# Antibody replacements against a CP12 domain-containing protein

The target was a CP12 domain-containing protein from Cyanobacteriota.

Target sequence: MGWFSKPKIENELGQYLPDSDAQPCTESEEIGARNRSQAQKKCEKTAEEYGGTDAQVSPTDRAGRWDCKFKVWR

Starting antibody Fv, numbered sequentially along each chain: VH: QVQLKESGPGILQPSQTLSLTCSFSGFSSSSFGDEISWIRQPSGKGLEWLAHIYFEDDEDYNPSLKSRLKISKDTSNNQVFLKITSVDTADTATYYCVQTDVFYWGQGTSVTVSS VL: DIVLTQSPGSLAVSLGQRATISCRASESLLLDKYNFLHWYQQKPGQPPKLLIYRASNRASGIPDRFSGSGSRTDFTLTINPVEADDVATYYCQQDVDDPDTFGAGTKLEIK

All structures and binding outcomes here were computed predictions, not measurements.

Trial 1. With heavy D60Y and light Y34H, the binder was predicted to bind less strongly than the starting design. Heavy D60, in CDR-H2, had formed a salt bridge with target R34. Light Y34, in CDR-L1, had rested against target P59, T60 and D61 and hydrogen-bonded to the D61 backbone. The variant could not be placed reliably, so either the lost charge or the smaller ring could have been responsible. The starting design remained the current lead.

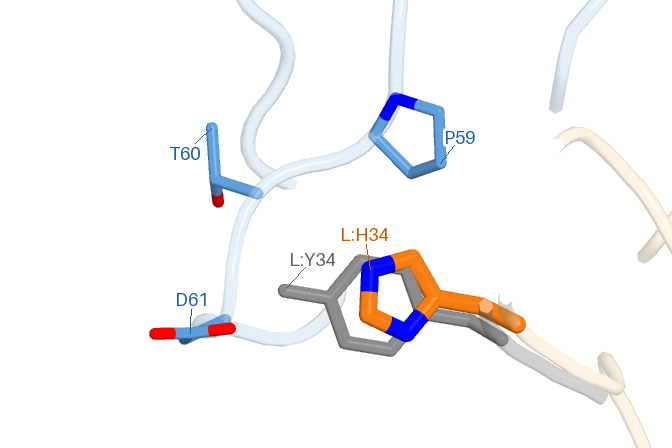
Light Y34H is shown beside target P59, T60 and D61, with the old side chain gray, the new one orange and target residues blue. Throughout, dashed lines are the polar contacts of just the one model drawn; the text goes by what most predictions agree on, which may be fewer bonds.

Trial 2. The read on light D100A was a probable loss in predicted affinity, and it was dropped. This CDR-L3 aspartate had made a salt bridge with target R34, whereas alanine made no lasting contact. Because the replacement came alone, it suggested that an acidic partner for that arginine mattered.

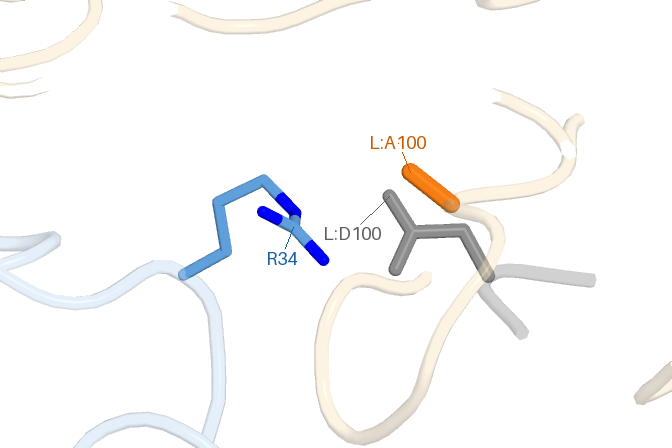
Light D100A is shown with target R34.

Trial 3. Introducing heavy D101L and V102R improved predicted binding, and the pair entered the current lead. In CDR-H3, heavy D101 had only grazed target A63, while leucine packed against target R34, A63 and G64. Heavy V102 had made no consistent contact, and arginine just brushed target A63. Light D97 lost its hydrogen bond to target S37. The added nonpolar packing was a plausible source of the gain, but neither replacement was tested alone.

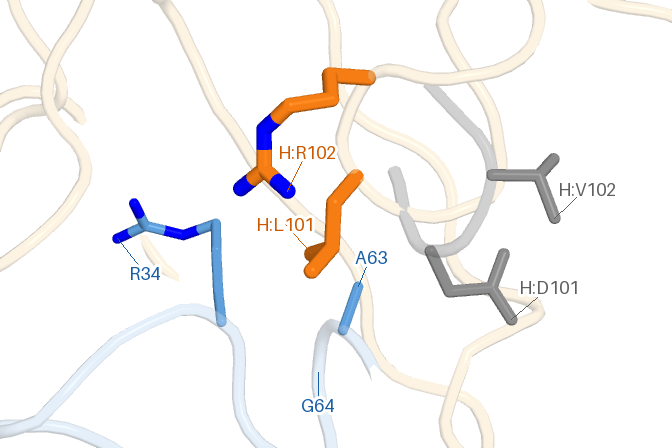
Heavy D101L and V102R are shown with target R34, A63 and G64.

Trial 4. The predicted binding call for heavy F32G with light Y34H was a loss, so neither was kept. Heavy F32, in CDR-H1, had lain against target I31, G32 and R65, contacts that vanished with glycine. Light H34 still met target P59 and D61 but lacked tyrosine's packing with T60 and hydrogen bond to D61. Packing also disappeared between heavy D60 and target Q38, and between heavy L101 and target R34. Either replacement could have contributed.

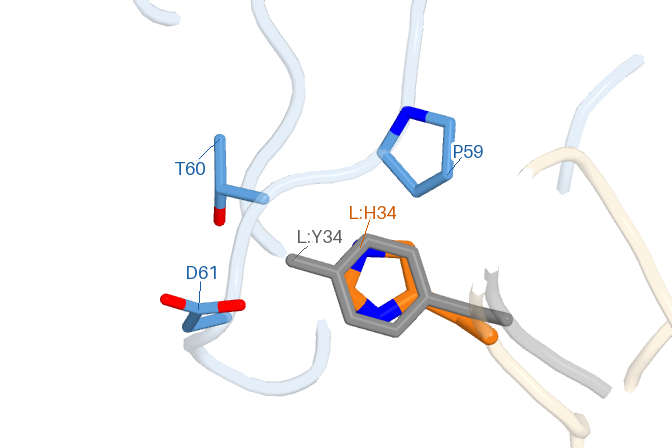
Light Y34H is shown with target P59, T60 and D61.

Trial 5. Against the current lead, the light V96P variant was predicted to bind tighter, and it took over. Both residues at this CDR-L3 position made the same backbone-to-backbone hydrogen bond with target R36. Elsewhere, heavy D58 and D60 gained salt bridges with target K45 and K41, respectively, and heavy F32 reached target G64, while heavy W49, D60 and L101 lost some packing. Proline restricts backbone motion, so it may have held the loop in a favorable shape.

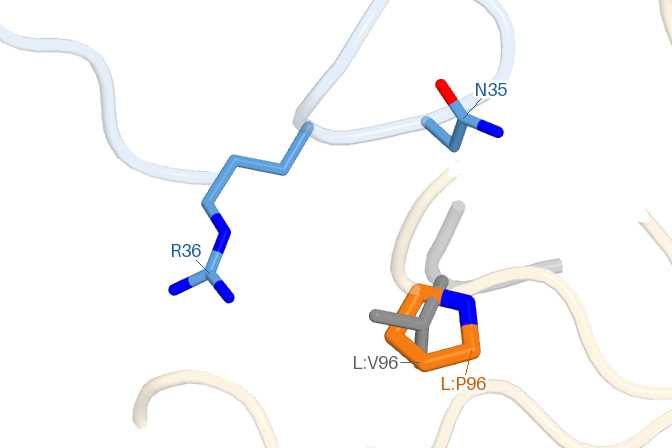
Light V96P is shown with target N35 and R36.

Trial 6. With heavy H52D, the binder was expected to bind about as strongly as before, and the current lead stood. This CDR-H2 histidine had only skimmed target Q38, whereas aspartate hydrogen-bonded to it and formed a salt bridge with target R34. The new contacts did not explain the flat result, although the cost of stripping water from a charged group can offset such gains.

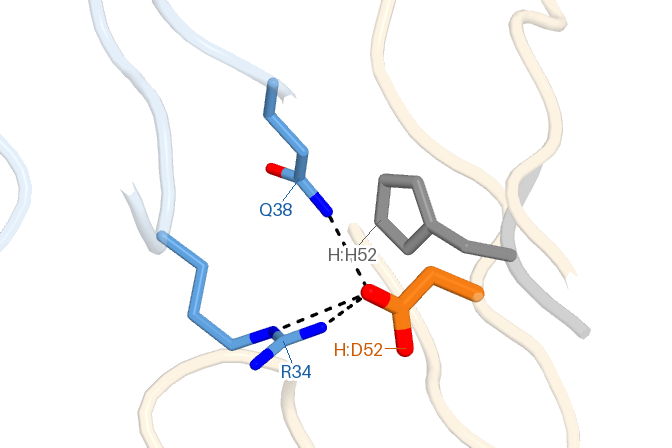
Heavy H52D is shown with target R34 and Q38.

Trial 7. The read on heavy Y54F with light D32P and D95E was a large loss in predicted affinity, and the set was discarded. Heavy Y54 had packed against target Q38, K41 and K42, and light D32 against target P59. Light D95 had made a salt bridge with target R34 and a backbone hydrogen bond to target N35. Without a trustworthy model of the variant complex, the missing hydroxyl, the constrained CDR-L1 backbone and the longer acid all remained possible causes.

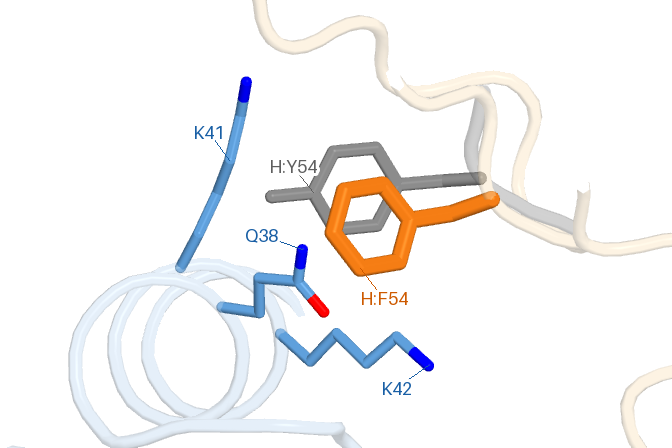
Heavy Y54F is shown with target Q38, K41 and K42.

Trial 8. Introducing heavy R102H brought a steep decline in predicted binding, so arginine stayed. It had packed against target R34 despite their like charges, while histidine found no stable contact. The binder shifted: heavy F32 left target G32 and G64 and met E30, and heavy E35 switched its salt bridge from target K42 to R65. Arginines can stack against each other, and such packing may have outweighed the repulsion.

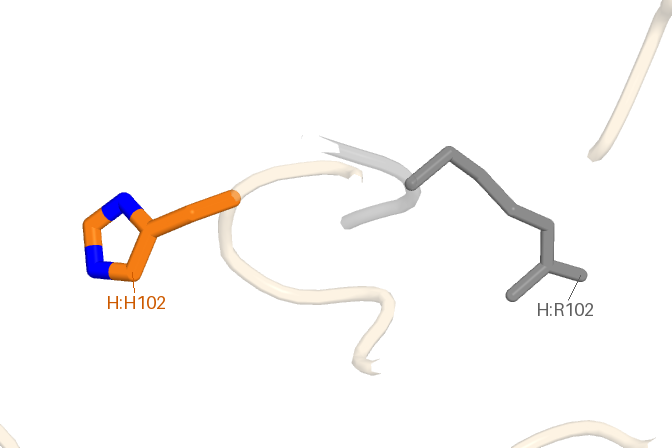
Heavy R102H is shown with no target residue close enough to draw.

Trial 9. The predicted binding call for heavy D60S was a large loss, and it was rejected. The short, neutral serine gave up the salt bridge with target K41 and made no dependable contact. Heavy E35 also lost its bridge to target K42, and heavy F32 some packing. New contacts from heavy Y54 to target Q38 and from heavy L101 to target A63 did not compensate. An acid seemed better suited to this lysine-bearing target helix.

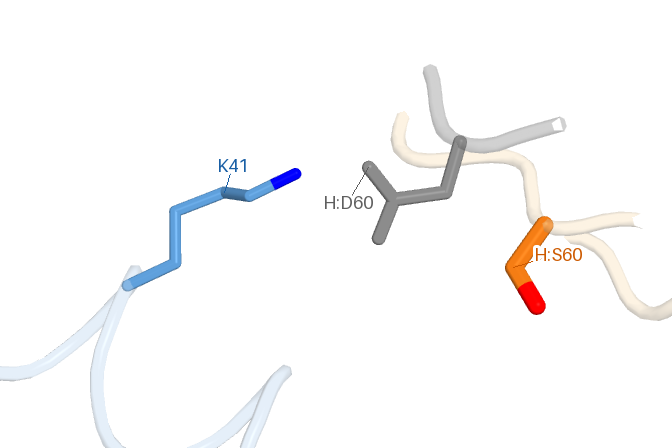
Heavy D60S is shown with target K41.

Trial 10. Compared with the current lead, the variant carrying light F36L and Y53F was predicted to bind much more weakly and was set aside. Light F36, in CDR-L1, had sat against target P59 and W66, and the framework residue light Y53 against target A63. No convincing binding arrangement emerged. Leucine lacks the flat ring that suits proline and tryptophan neighbors, but its effect could not be separated from removal of the tyrosine hydroxyl.

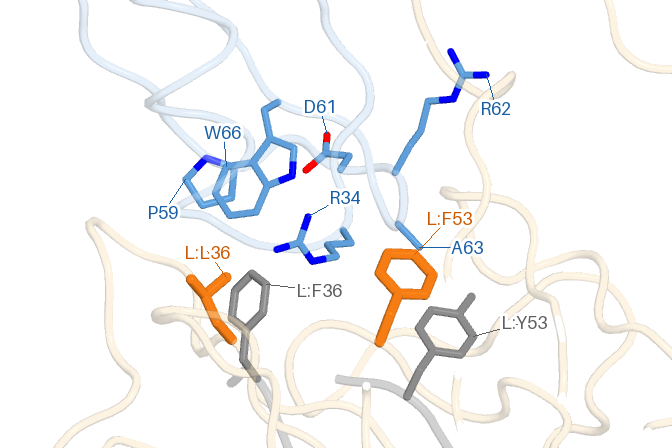
Light F36L and Y53F are shown with target R34, P59, D61, R62, A63 and W66.

Trial 11. With light P96S, the binder was predicted to bind less strongly, so proline was retained. The backbone hydrogen bond moved from target R36 to S37 as the binder repositioned. Heavy W49 gained contact with target R34 and light D100 with target N35, but heavy F32 lost packing and heavy E35 lost its bridge to target K42. Serine is more flexible, which fitted the idea that this position benefited from restraint.

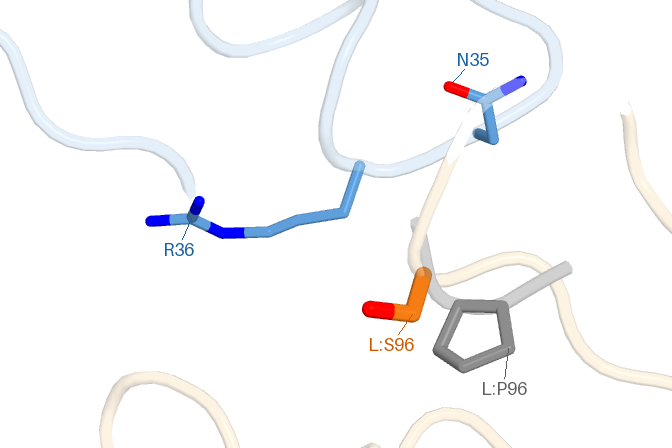
Light P96S is shown with target N35 and R36.

Trial 12. The read on heavy D58Y with light K33R was probably no real difference in predicted affinity, leaving the current lead unchanged. In CDR-H2, tyrosine preserved the packing against target K41 but surrendered the salt bridge with target K45. Neither lysine nor arginine at light position 33 engaged the target consistently. That bridge therefore looked dispensable, unless opposing effects had cancelled.

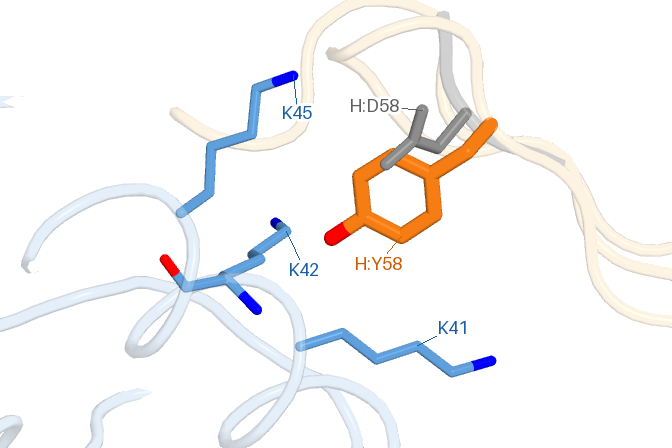
Heavy D58Y is shown with target K41, K42 and K45.

Trial 13. Introducing light Y34Q produced a sharp decline in predicted binding, and tyrosine was kept. It had covered target P59, T60 and D61 while hydrogen-bonding to the D61 backbone, and the variant had no reliable placement. Glutamine can form hydrogen bonds but offers no ring. Together with the histidine variants, this suggested that the site favored a large aromatic side chain with a polar tip.

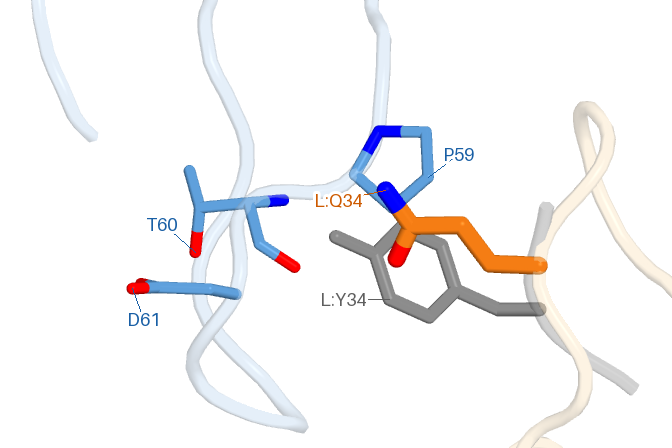
Light Y34Q is shown with target P59, T60 and D61.

Trial 14. The predicted binding call for light F36Y was a large loss, so phenylalanine remained. Its ring had nestled against target P59 and W66. Tyrosine added only a hydroxyl, yet the complex could no longer be modelled with confidence. The site may have been too snug or too nonpolar for that extra group.

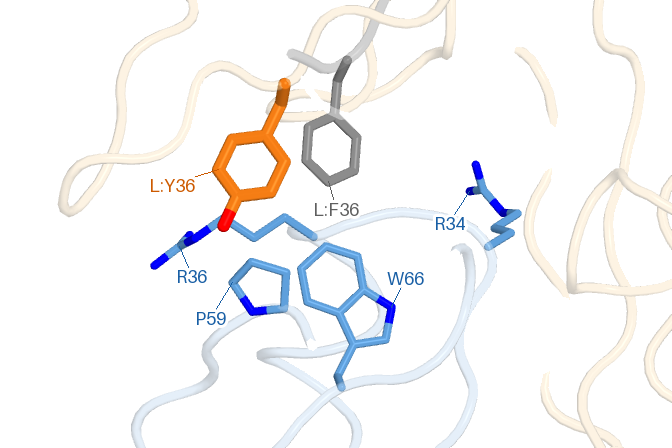
Light F36Y is shown with target R34, R36, P59 and W66.

Trial 15. Set against the current lead, the heavy L101R variant was predicted to bind far more weakly and went no further. Leucine had rested on target G64, while arginine's contacts were unknown because the variant's position was uncertain. A long, positive side chain may have fitted poorly in a region flanked by target R34 and R65.

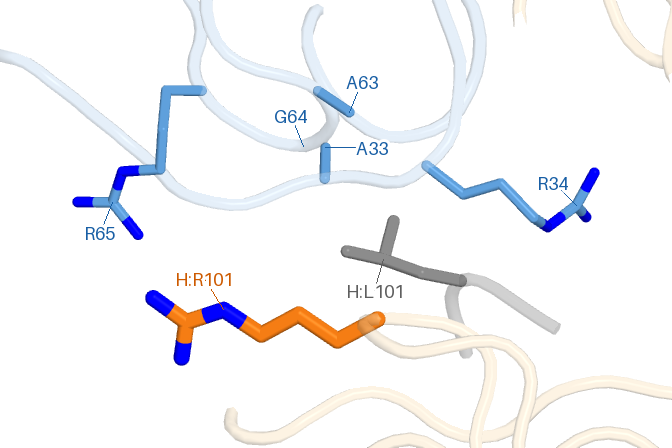
Heavy L101R is shown with target A33, R34, A63, G64 and R65.

Trial 16. With light D97W, the binder was expected to bind much less strongly, and the replacement was dropped. This CDR-L3 aspartate had packed against target R36, formed a salt bridge with it, and hydrogen-bonded to the backbone and side chain of target S37. The variant yielded no dependable complex. Bulky, uncharged tryptophan presumably could not sustain that polar network.

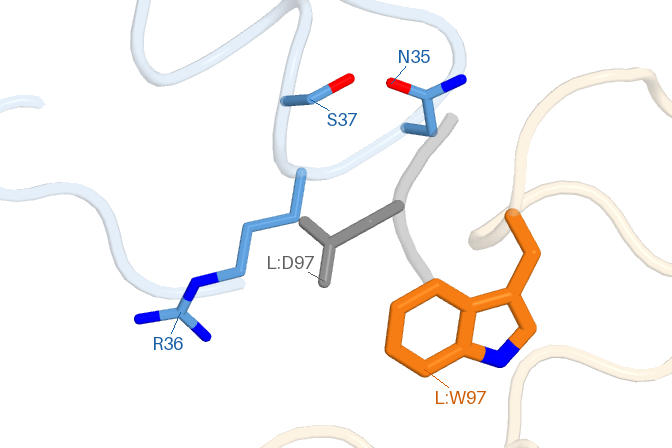
Light D97W is shown with target N35, R36 and S37.

Trial 17. The read on heavy H52D, E56D and D58Y was a probable gain in predicted affinity, and all were carried forward. Heavy D52 replaced a glancing contact with target Q38 by a hydrogen bond and added a salt bridge to target R34. Heavy D56 formed a salt bridge with target K42, which glutamate had scarcely reached. Heavy Y58 lost the bridge to target K45 but spread across target Q38, K41 and K42. Nearby, heavy Y54 gained packing with target A33 and hydrogen bonds to target Q38 and the R34 backbone. Heavy E35 and D60 lost their lysine bridges, and heavy F32 left target G32. Since heavy H52D and D58Y had appeared in neutral trials, the gain could have come from heavy E56D or from the combination.

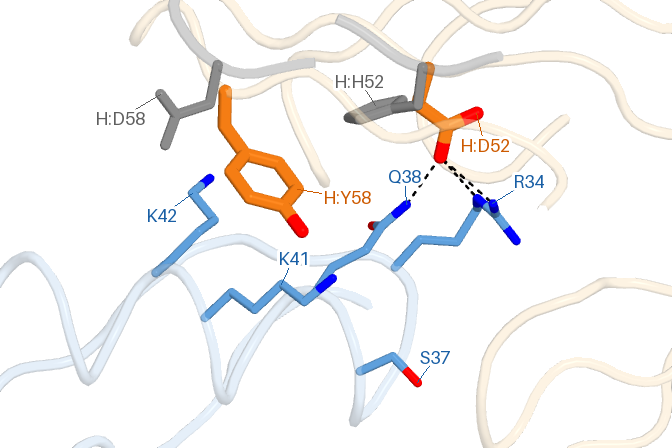
Heavy H52D and D58Y are shown with target R34, S37, Q38, K41 and K42.

The design from trial 17 was the best overall, carrying heavy H52D, E56D, D58Y, D101L and V102R with light V96P. It was predicted to bind far better than the starting design, with moderate confidence in the modelled interface.

Final sequence: VH: QVQLKESGPGILQPSQTLSLTCSFSGFSSSSFGDEISWIRQPSGKGLEWLADIYFDDYEDYNPSLKSRLKISKDTSNNQVFLKITSVDTADTATYYCVQTLRFYWGQGTSVTVSS VL: DIVLTQSPGSLAVSLGQRATISCRASESLLLDKYNFLHWYQQKPGQPPKLLIYRASNRASGIPDRFSGSGSRTDFTLTINPVEADDVATYYCQQDPDDPDTFGAGTKLEIK

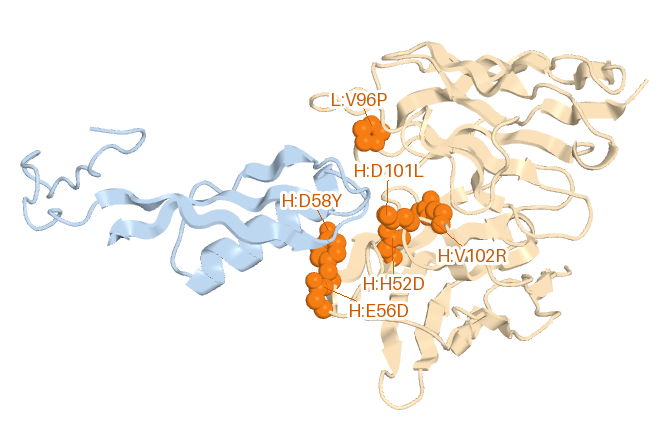
The final complex is shown with the target pale blue, the binder pale orange and side chains that differ from the start as orange spheres.

Overall, the predictions favored aspartates facing the target's basic residues: heavy D52 and light D95 and D100 at target R34, light D97 at target R36, and heavy D56 at target K42. Aspartate was also preferred at heavy position 60, although its partner varied and it ended beside target Q38. Aromatic rings supplied much of the packing, with heavy Y54 and Y58 along the target helix, light Y34 over target P59 to D61, and light F36 against target P59 and W66. The favored CDR3 loops carried a nonpolar heavy L101, a heavy R102 lying against target R34, and a rigid light P96.

The predictions argued against removing the acids at heavy 60 or light 97 and 100, shrinking light Y34, adding a hydroxyl to light F36, or loosening light P96 to serine. Charge alone was an incomplete guide: arginine was strongly disfavored at heavy 101, yet strongly preferred to histidine at heavy 102.